Biochemist: Which surface does this nanobody cover on its target, a BON domain-containing protein from Chloroflexota?

Target: MQYNREGLYHLITRALKRNTFTAAEDIEVVVLGEDILLLGSVSDADLIPEAVATVEAVAPFLHVYSQLRVRDERDQSVRA

Starting nanobody: QVQLVESGGGLVQAGGSLRLSCAASGRTSSLNAMGWFRQAQGKEREFVATINSRGGDTYYTNSVKGRFTISRDDATNTVYLQMNSLKPEDTAIYYCAAGGGLTVKLLSKAGYVHYWGQGTQVTVSS

Computed backbone of the complex, before any changes:
């Protein structure tokens, strides 16, 4: 298993892009040593555990923390 | 690319039981969760139950807890819904649903369903 910040960033970002539900969301990945921090926003609160599960599937030995917020409907329409 | 075929619907008296089946075929490797929704006449389609592809996690709407059991046969990509103690309010078209989401709660929302079956009618008479 490759263990460096750049490699982990790309692995996790690719996993989030392969999951069609998280791929369209505004998720930033930050690699902090053995911790993964998810920042940004999602359109649905249920996408937070989905994003966490996606990261855990490819990096089960790391600690994943979420600071994702849920966008309200007004914020979502601005993106359209 | 994925076909879902339901069976097992029918007419049953209140208090009775039915077992629904949903067989998935085609490119099923991307399906991480399968489940059931139902739609009564004049109402929106509502979530009933889901199970993930590993068969470990299940999630049910409150009105069916204790009466309905979802299960899965990994070898045949078939999902079952055992419906016991049926009530007239369970009367609906039952739709098999499947999606690629990893968490069972996500498939409880119709907007995250990738594939639907054609539906099977369940009618519960008093």
């Amino acid at each position: 298993m490759q263990y460096n910040r750049e490699g982990l960033y790309h692995l996790i970002t690719r996993a989030l892009k392969r999951n069609t539900f998280t791929a369209a969301e505004d998720i930033e990945v930050v690699v902090l040593g053995e911790d993964i921090l998810l920042l940004g926003s999602v359109s649905d609160a249920d996408l937070i555990p989905e994003a966490v599960a996606t990261v855990e599937a490819v990096a089960p030995f790391l600690h994943v923390y979420s600071q994702l917020r849920v966008r309200d409907e007004r914020d979502q329409s601005v993106r359209a | 690319q994925v076909q879902l075929v339901e069976s097992g619907g029918g007419l049953v008296q209140a208090g009775g039981s039915l077992r629904l089946s949903c067989a998935a075929s085609g490119r099923t490797s991307s399906l991480n969760a399968m489940g059931w929704f139902r739609q009564a006449q004049g109402k929106e389609r509502e979530f009933v139950a889901t199970i993930n592809s590993r068969g470990g996690d299940t999630y049910y709407t409150n009105s069916v807890k204790g009466r309905f059991t979802i299960s899965r046969d990994d070898a045949t990509n078939t999902v079952y819904l055992q419906m016991n103690s049926l009530k007239p309010e369970d009367t609906a078209i039952y739709y098999c649903a499947a999606g690629g989401g990893l968490t069972v709660k996500l498939l409880s929302k119709a907007g995250y369903v990738h594939y639907w079956g054609q539906g099977t009618q369940v009618t519960v008479s008093s």

Structural biologist: Its CDR3 covers a helix and nearby loops, where the target's hydrophobic F21, L47 and A53 lie beside acidic D44, D46 and E50. Numbering is sequential along each chain, without an antibody scheme. All structures and binding outcomes here are computed, not measured.

Biochemist: With the starting design as the reference, does G101E/K109Q weaken the interaction?

Structural biologist: Yes, the predicted interaction is far weaker, with no reliable pose. Glutamine cannot keep K109's salt bridges to target D44 and D46, and glutamate at 101 brings negative charge near target E50. Either could be responsible.

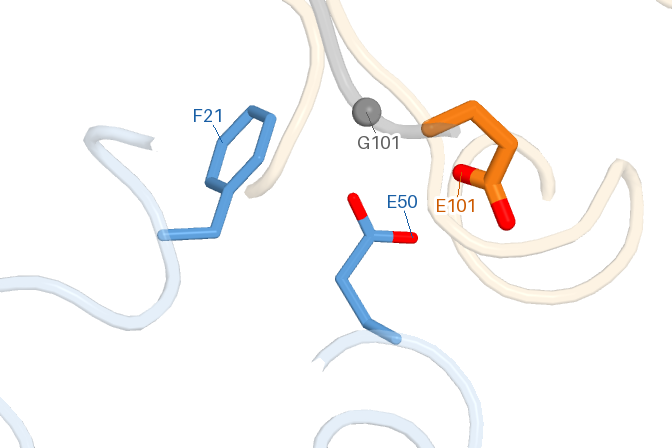
G101E overlaid on the reference pose near target F21 and E50, with old side chains gray, new ones orange and target residues blue. Dashes in these pictures mark polar contacts in a single prediction; only those that persist from model to model count as bonds in the text.

Biochemist: Could H114D boost binding?

Structural biologist: No, it is predicted to reduce binding. H114 rests against target F21, and aspartate is probably a poor partner for that ring, though the variant's placement is uncertain.

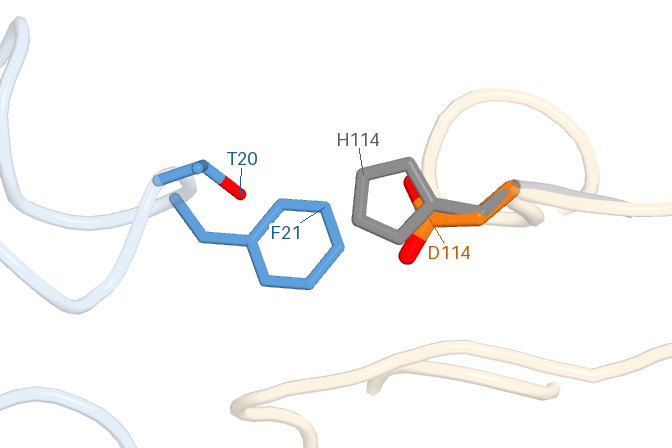
H114D on the reference pose, near target T20 and F21.

Biochemist: Would T103S/A110P disrupt binding?

Structural biologist: No, it enhances predicted binding and becomes the reference. Serine keeps the backbone hydrogen bond to target E50 but loses threonine's other bond to it and its packing against target P49. Position 110 makes no lasting contact either way, though proline may stiffen the loop. Elsewhere, binder G100 gains a backbone hydrogen bond to target T20, H114 meets that same threonine, L107 meets target F21, and L102 leaves target T54. The loop seems to resettle, but neither swap can take sole credit.

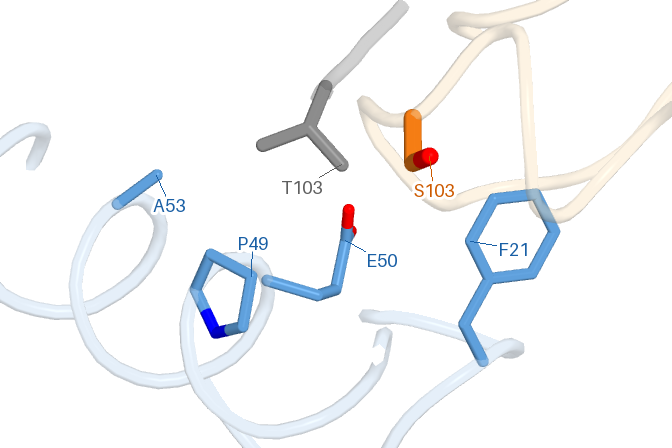
T103S with target F21, P49, E50 and A53.

Biochemist: Does K109H/Y112I lose or gain affinity against this reference?

Structural biologist: It loses much of its predicted affinity. Histidine, shorter and mostly neutral, is unlikely to replace lysine's salt bridges to target D44 and D46. Isoleucine also removes the ring lying against target F21 and L47.

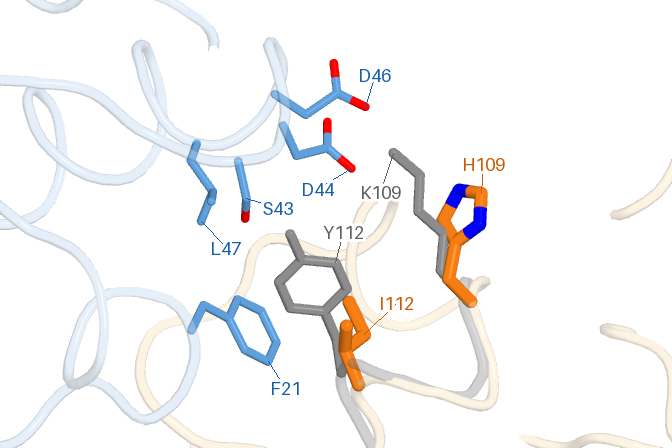
K109H/Y112I on the reference pose, near target F21, D44, D46 and L47.

Biochemist: Does G99E/G100S weaken the interaction?

Structural biologist: Yes, severely in the model. G99 grazes target T20 and F21, while G100 bonds to T20 through its backbone. Side chains may crowd this close approach or disfavor a bend that glycine allows.

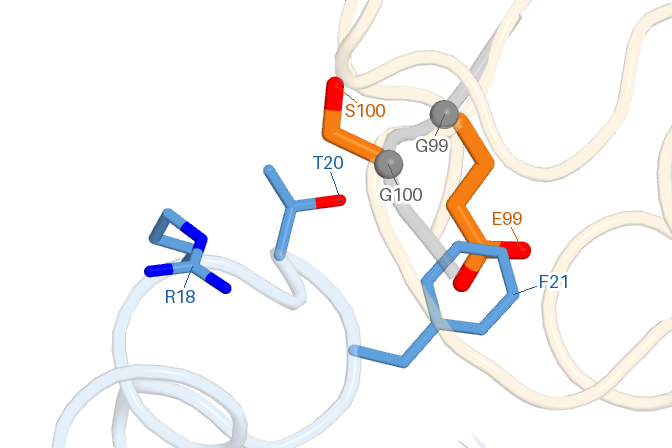
G99E/G100S on the reference pose, near target R18, T20 and F21.

Biochemist: Could L107Y strengthen binding?

Structural biologist: No, expected binding drops sharply. Leucine nestles against target F21, and the variant has no dependable pose. Tyrosine may be too large or rigid for that spot, even with an aromatic neighbor.

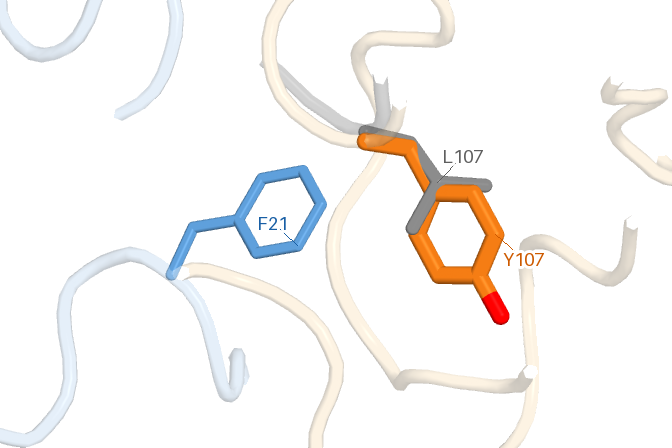
L107Y with target F21.

Biochemist: Would R54Y/L107P disrupt binding?

Structural biologist: Yes, modelled binding is badly disrupted. Binder R54, in CDR2, only brushes target A57. Proline removes the leucine touching target F21 and may distort CDR3, but the two effects cannot be separated.

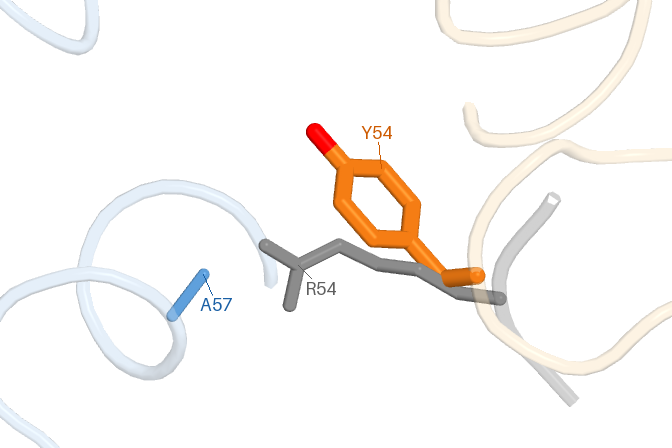
R54Y on the reference pose, near target A57.

Biochemist: Is affinity lost or gained with G99I/L106E?

Structural biologist: A large loss is predicted. L106 sits centrally among target F21, D46, L47 and E50, so glutamate would trade hydrophobic packing for a charge between two acids. Isoleucine at 99 may also crowd target T20 and F21.

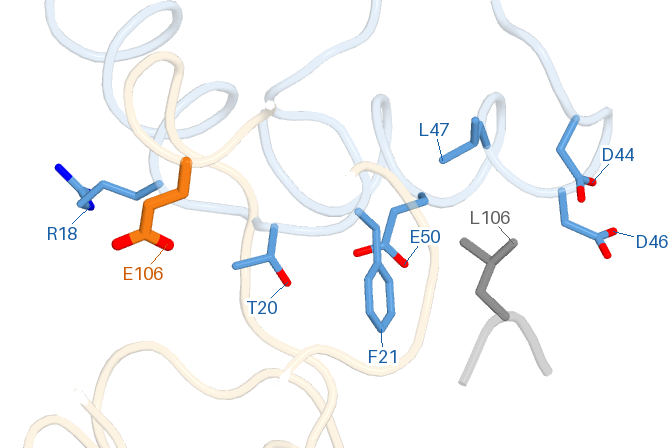
L106E on the reference pose, near target F21, D46, L47 and E50.

Biochemist: Does G100H/Y112N loosen the interaction?

Structural biologist: Yes, the computed interaction is much weaker. Histidine could displace the backbone that bonds to target T20, and small, polar asparagine is unlikely to cover target F21 and L47 as tyrosine does.

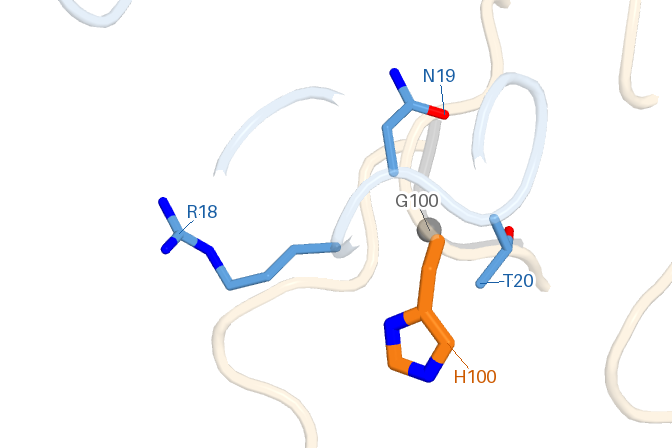
G100H on the reference pose, near target R18, N19 and T20.

Biochemist: Could L102F/L106R boost binding?

Structural biologist: No, predicted binding falls steeply. L102 touches target A53 and bonds through its backbone to target E50, a fit that phenylalanine may upset. Arginine complements the nearby acids, but probably cannot reproduce L106's packing against target F21 and L47.

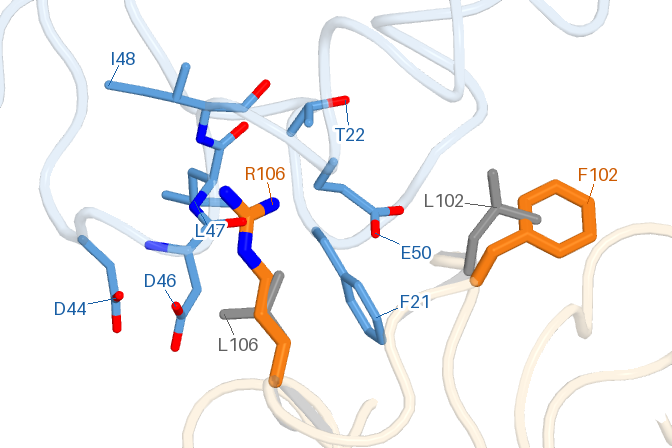
L102F/L106R on the reference pose, near target F21, D46, L47 and E50.

Biochemist: Would G111S/H114D disrupt binding?

Structural biologist: No, predicted binding improves, making this the reference. Position 111 has no consistent target contact before or after. H114 leans on target T20, and aspartate keeps that contact while adding a hydrogen bond. Since H114D alone hurts the starting design, its value seems to depend on context, perhaps the resettled loop, S111 or both.

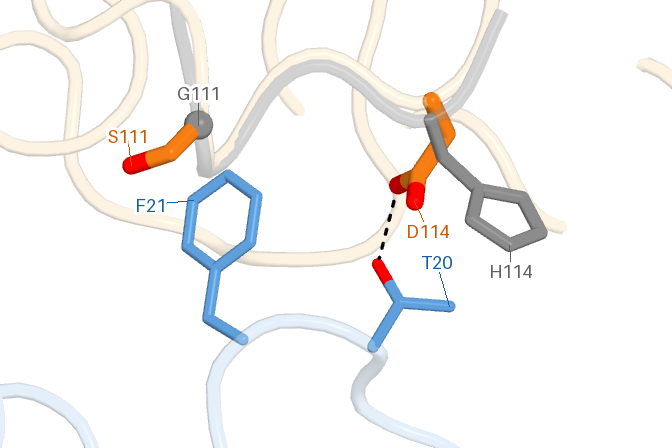
G111S/H114D with target T20 and F21.

Biochemist: Does G99S/G101R lose or gain affinity?

Structural biologist: It loses heavily in the prediction. Both glycines skim target T20 and F21, with G101 also near target N19 and E50. There may be too little room for side chains, even one whose charge complements E50.

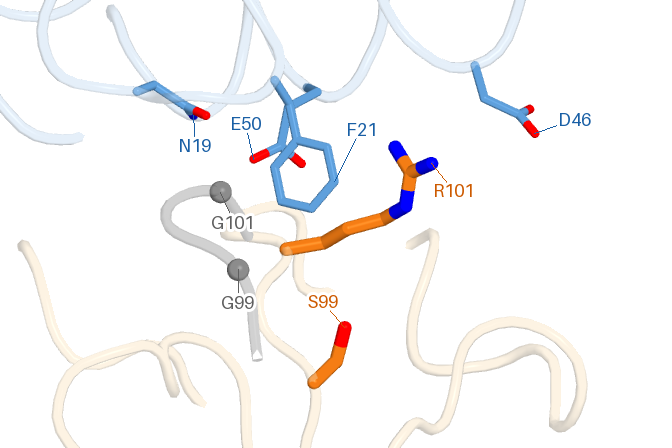
G99S/G101R with target N19, F21, D46 and E50.

Biochemist: Does G101S/L106Y weaken the interaction?

Structural biologist: Yes, it is predicted to weaken greatly. Tyrosine may overfill leucine's place against target F21 and L47, and even serine could crowd glycine's close approach at 101.

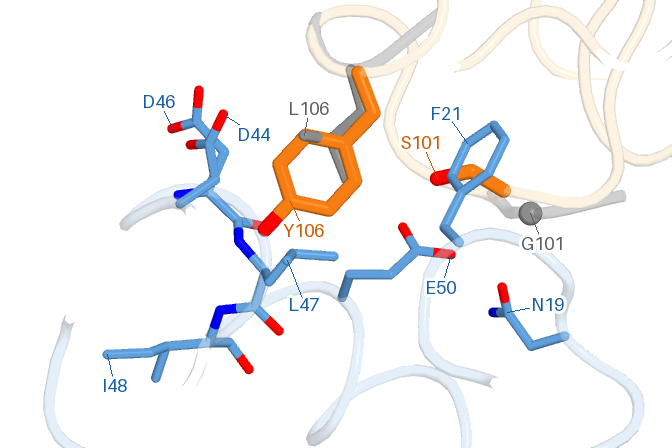
G101S/L106Y on the reference pose, near target N19, F21, L47 and E50.

Biochemist: Could Y112D improve binding?

Structural biologist: No, computed binding is far poorer. This single swap removes the ring contacting target F21 and L47 and puts an acid near target D44. Lost packing and repulsion plausibly both contribute.

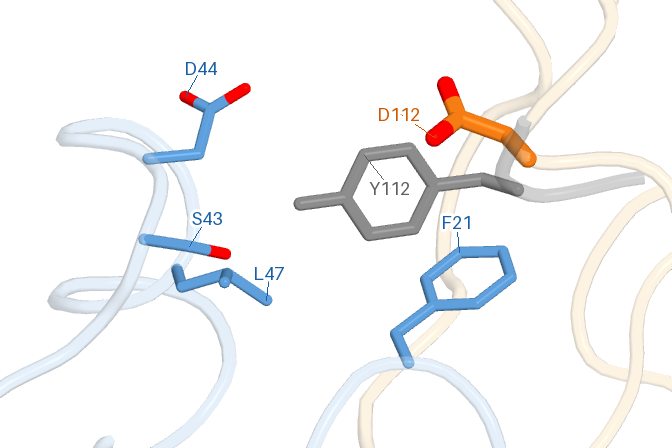
Y112D on the reference pose, near target F21, S43, D44 and L47.

Biochemist: Would L102I/S103D disrupt binding?

Structural biologist: Yes, predicted binding suffers badly. Both positions make backbone hydrogen bonds to target E50 in the reference. Aspartate may repel that glutamate, while isoleucine's branching near the backbone could spoil the fit against target E50 and A53.

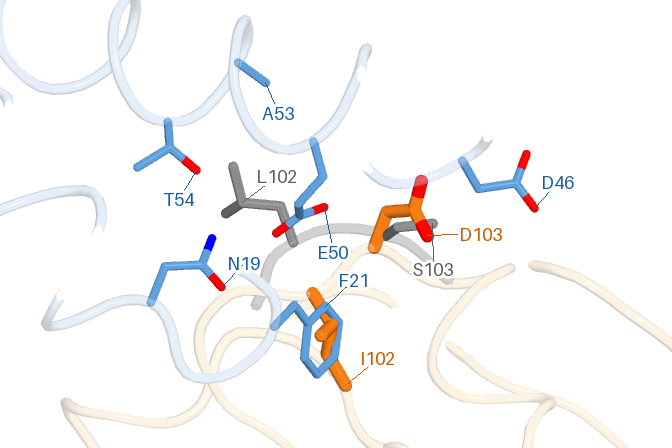
L102I/S103D on the reference pose, near target E50, A53 and T54.

Biochemist: Does L102R/K109R cost affinity or add it?

Structural biologist: The expected cost is large. Arginine at 102 replaces compact packing against target E50 and A53 with a long, charged chain. At 109 the charge survives, but the geometry may suit target D44 and D46 less well.

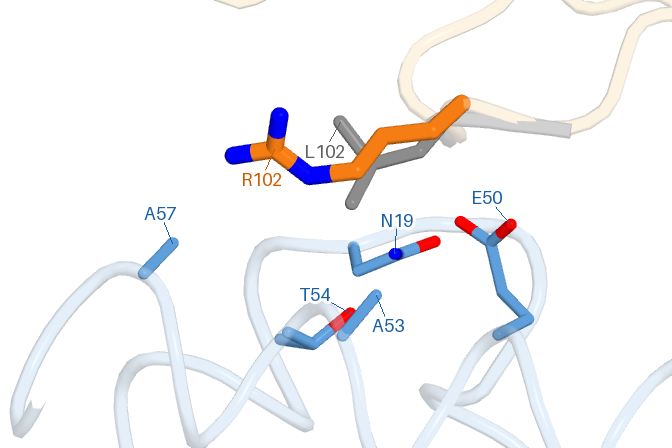
L102R with target N19, E50, A53, T54 and A57.

Biochemist: Does L106F/Y112W weaken the interaction?

Structural biologist: Yes, the modelled interaction is far weaker. Both original residues press against target F21 and L47. The replacements stay hydrophobic but are larger, so shape is the likelier problem.

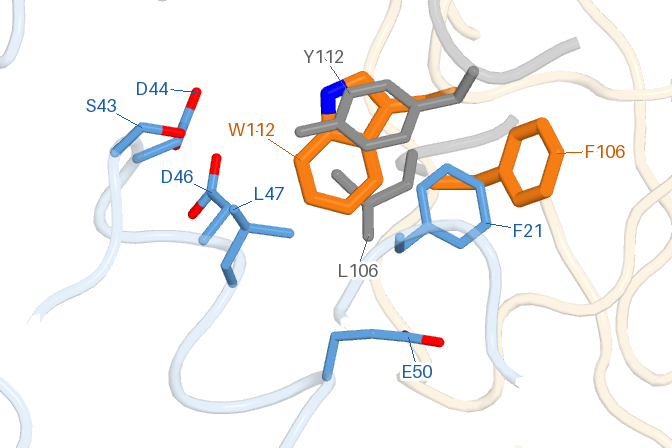
L106F/Y112W with target F21, D44, D46, L47 and E50.

Biochemist: Could N52G boost binding?

Structural biologist: Yes, it boosts predicted binding and is kept. This CDR2 position has no persistent target contact with either residue, and binder Y112 loses its packing against target L47. The contacts do not explain the gain.

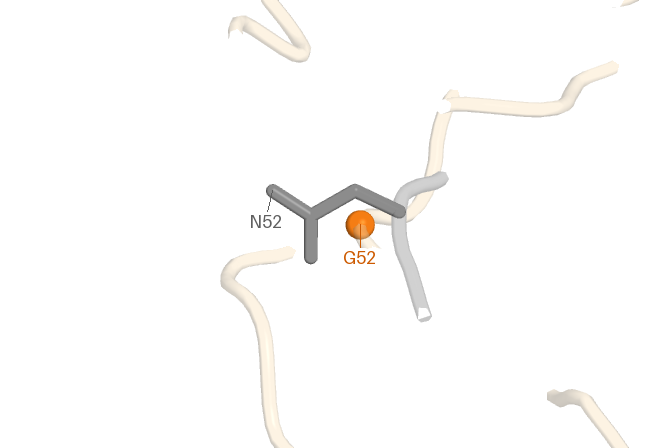
N52G, with no target residue close enough to draw.

Biochemist: Which design is best overall?

Structural biologist: The one carrying N52G/T103S/A110P/G111S/H114D. Its predicted binding is far better than the starting design's, with moderate confidence in the interface.

Final nanobody: QVQLVESGGGLVQAGGSLRLSCAASGRTSSLNAMGWFRQAQGKEREFVATIGSRGGDTYYTNSVKGRFTISRDDATNTVYLQMNSLKPEDTAIYYCAAGGGLSVKLLSKPSYVDYWGQGTQVTVSS

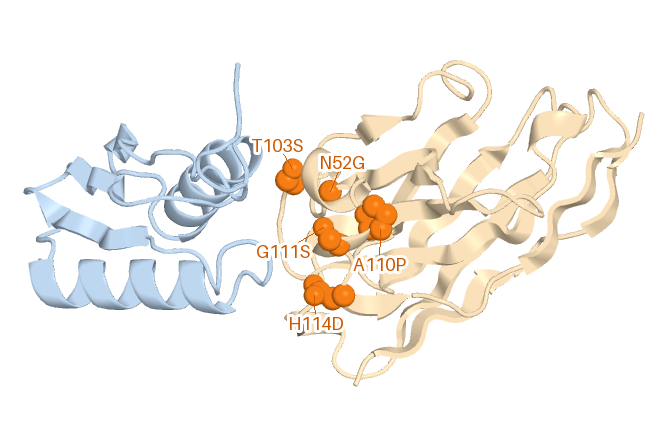
The final complex, with the target pale blue, the binder pale orange and side chains that differ from the start as orange spheres.

Biochemist: What does this target want from a binder?

Structural biologist: The predictions favor a closely fitted CDR3. Binder L106, L107 and Y112 gather around target F21, L106 also reaches target L47, and L102 meets target A53. Lysines supply the charge, K105 pairing with target D46 and K109 with target D44 and D46. Backbone hydrogen bonds tie binder L102 and S103 to target E50, and G100 to target T20, which D114 also bonds in this version of the loop.

They favor keeping glycines at binder positions 99 to 101, and avoiding acids at 101, 103, 106 and 112, or bulkier or charged replacements for the leucines. Those warnings are clearest at 107 and 112, where single swaps isolate the effect. The rest come from pairs, and none of the poorer designs has a reliable pose, so the reasons remain inferences.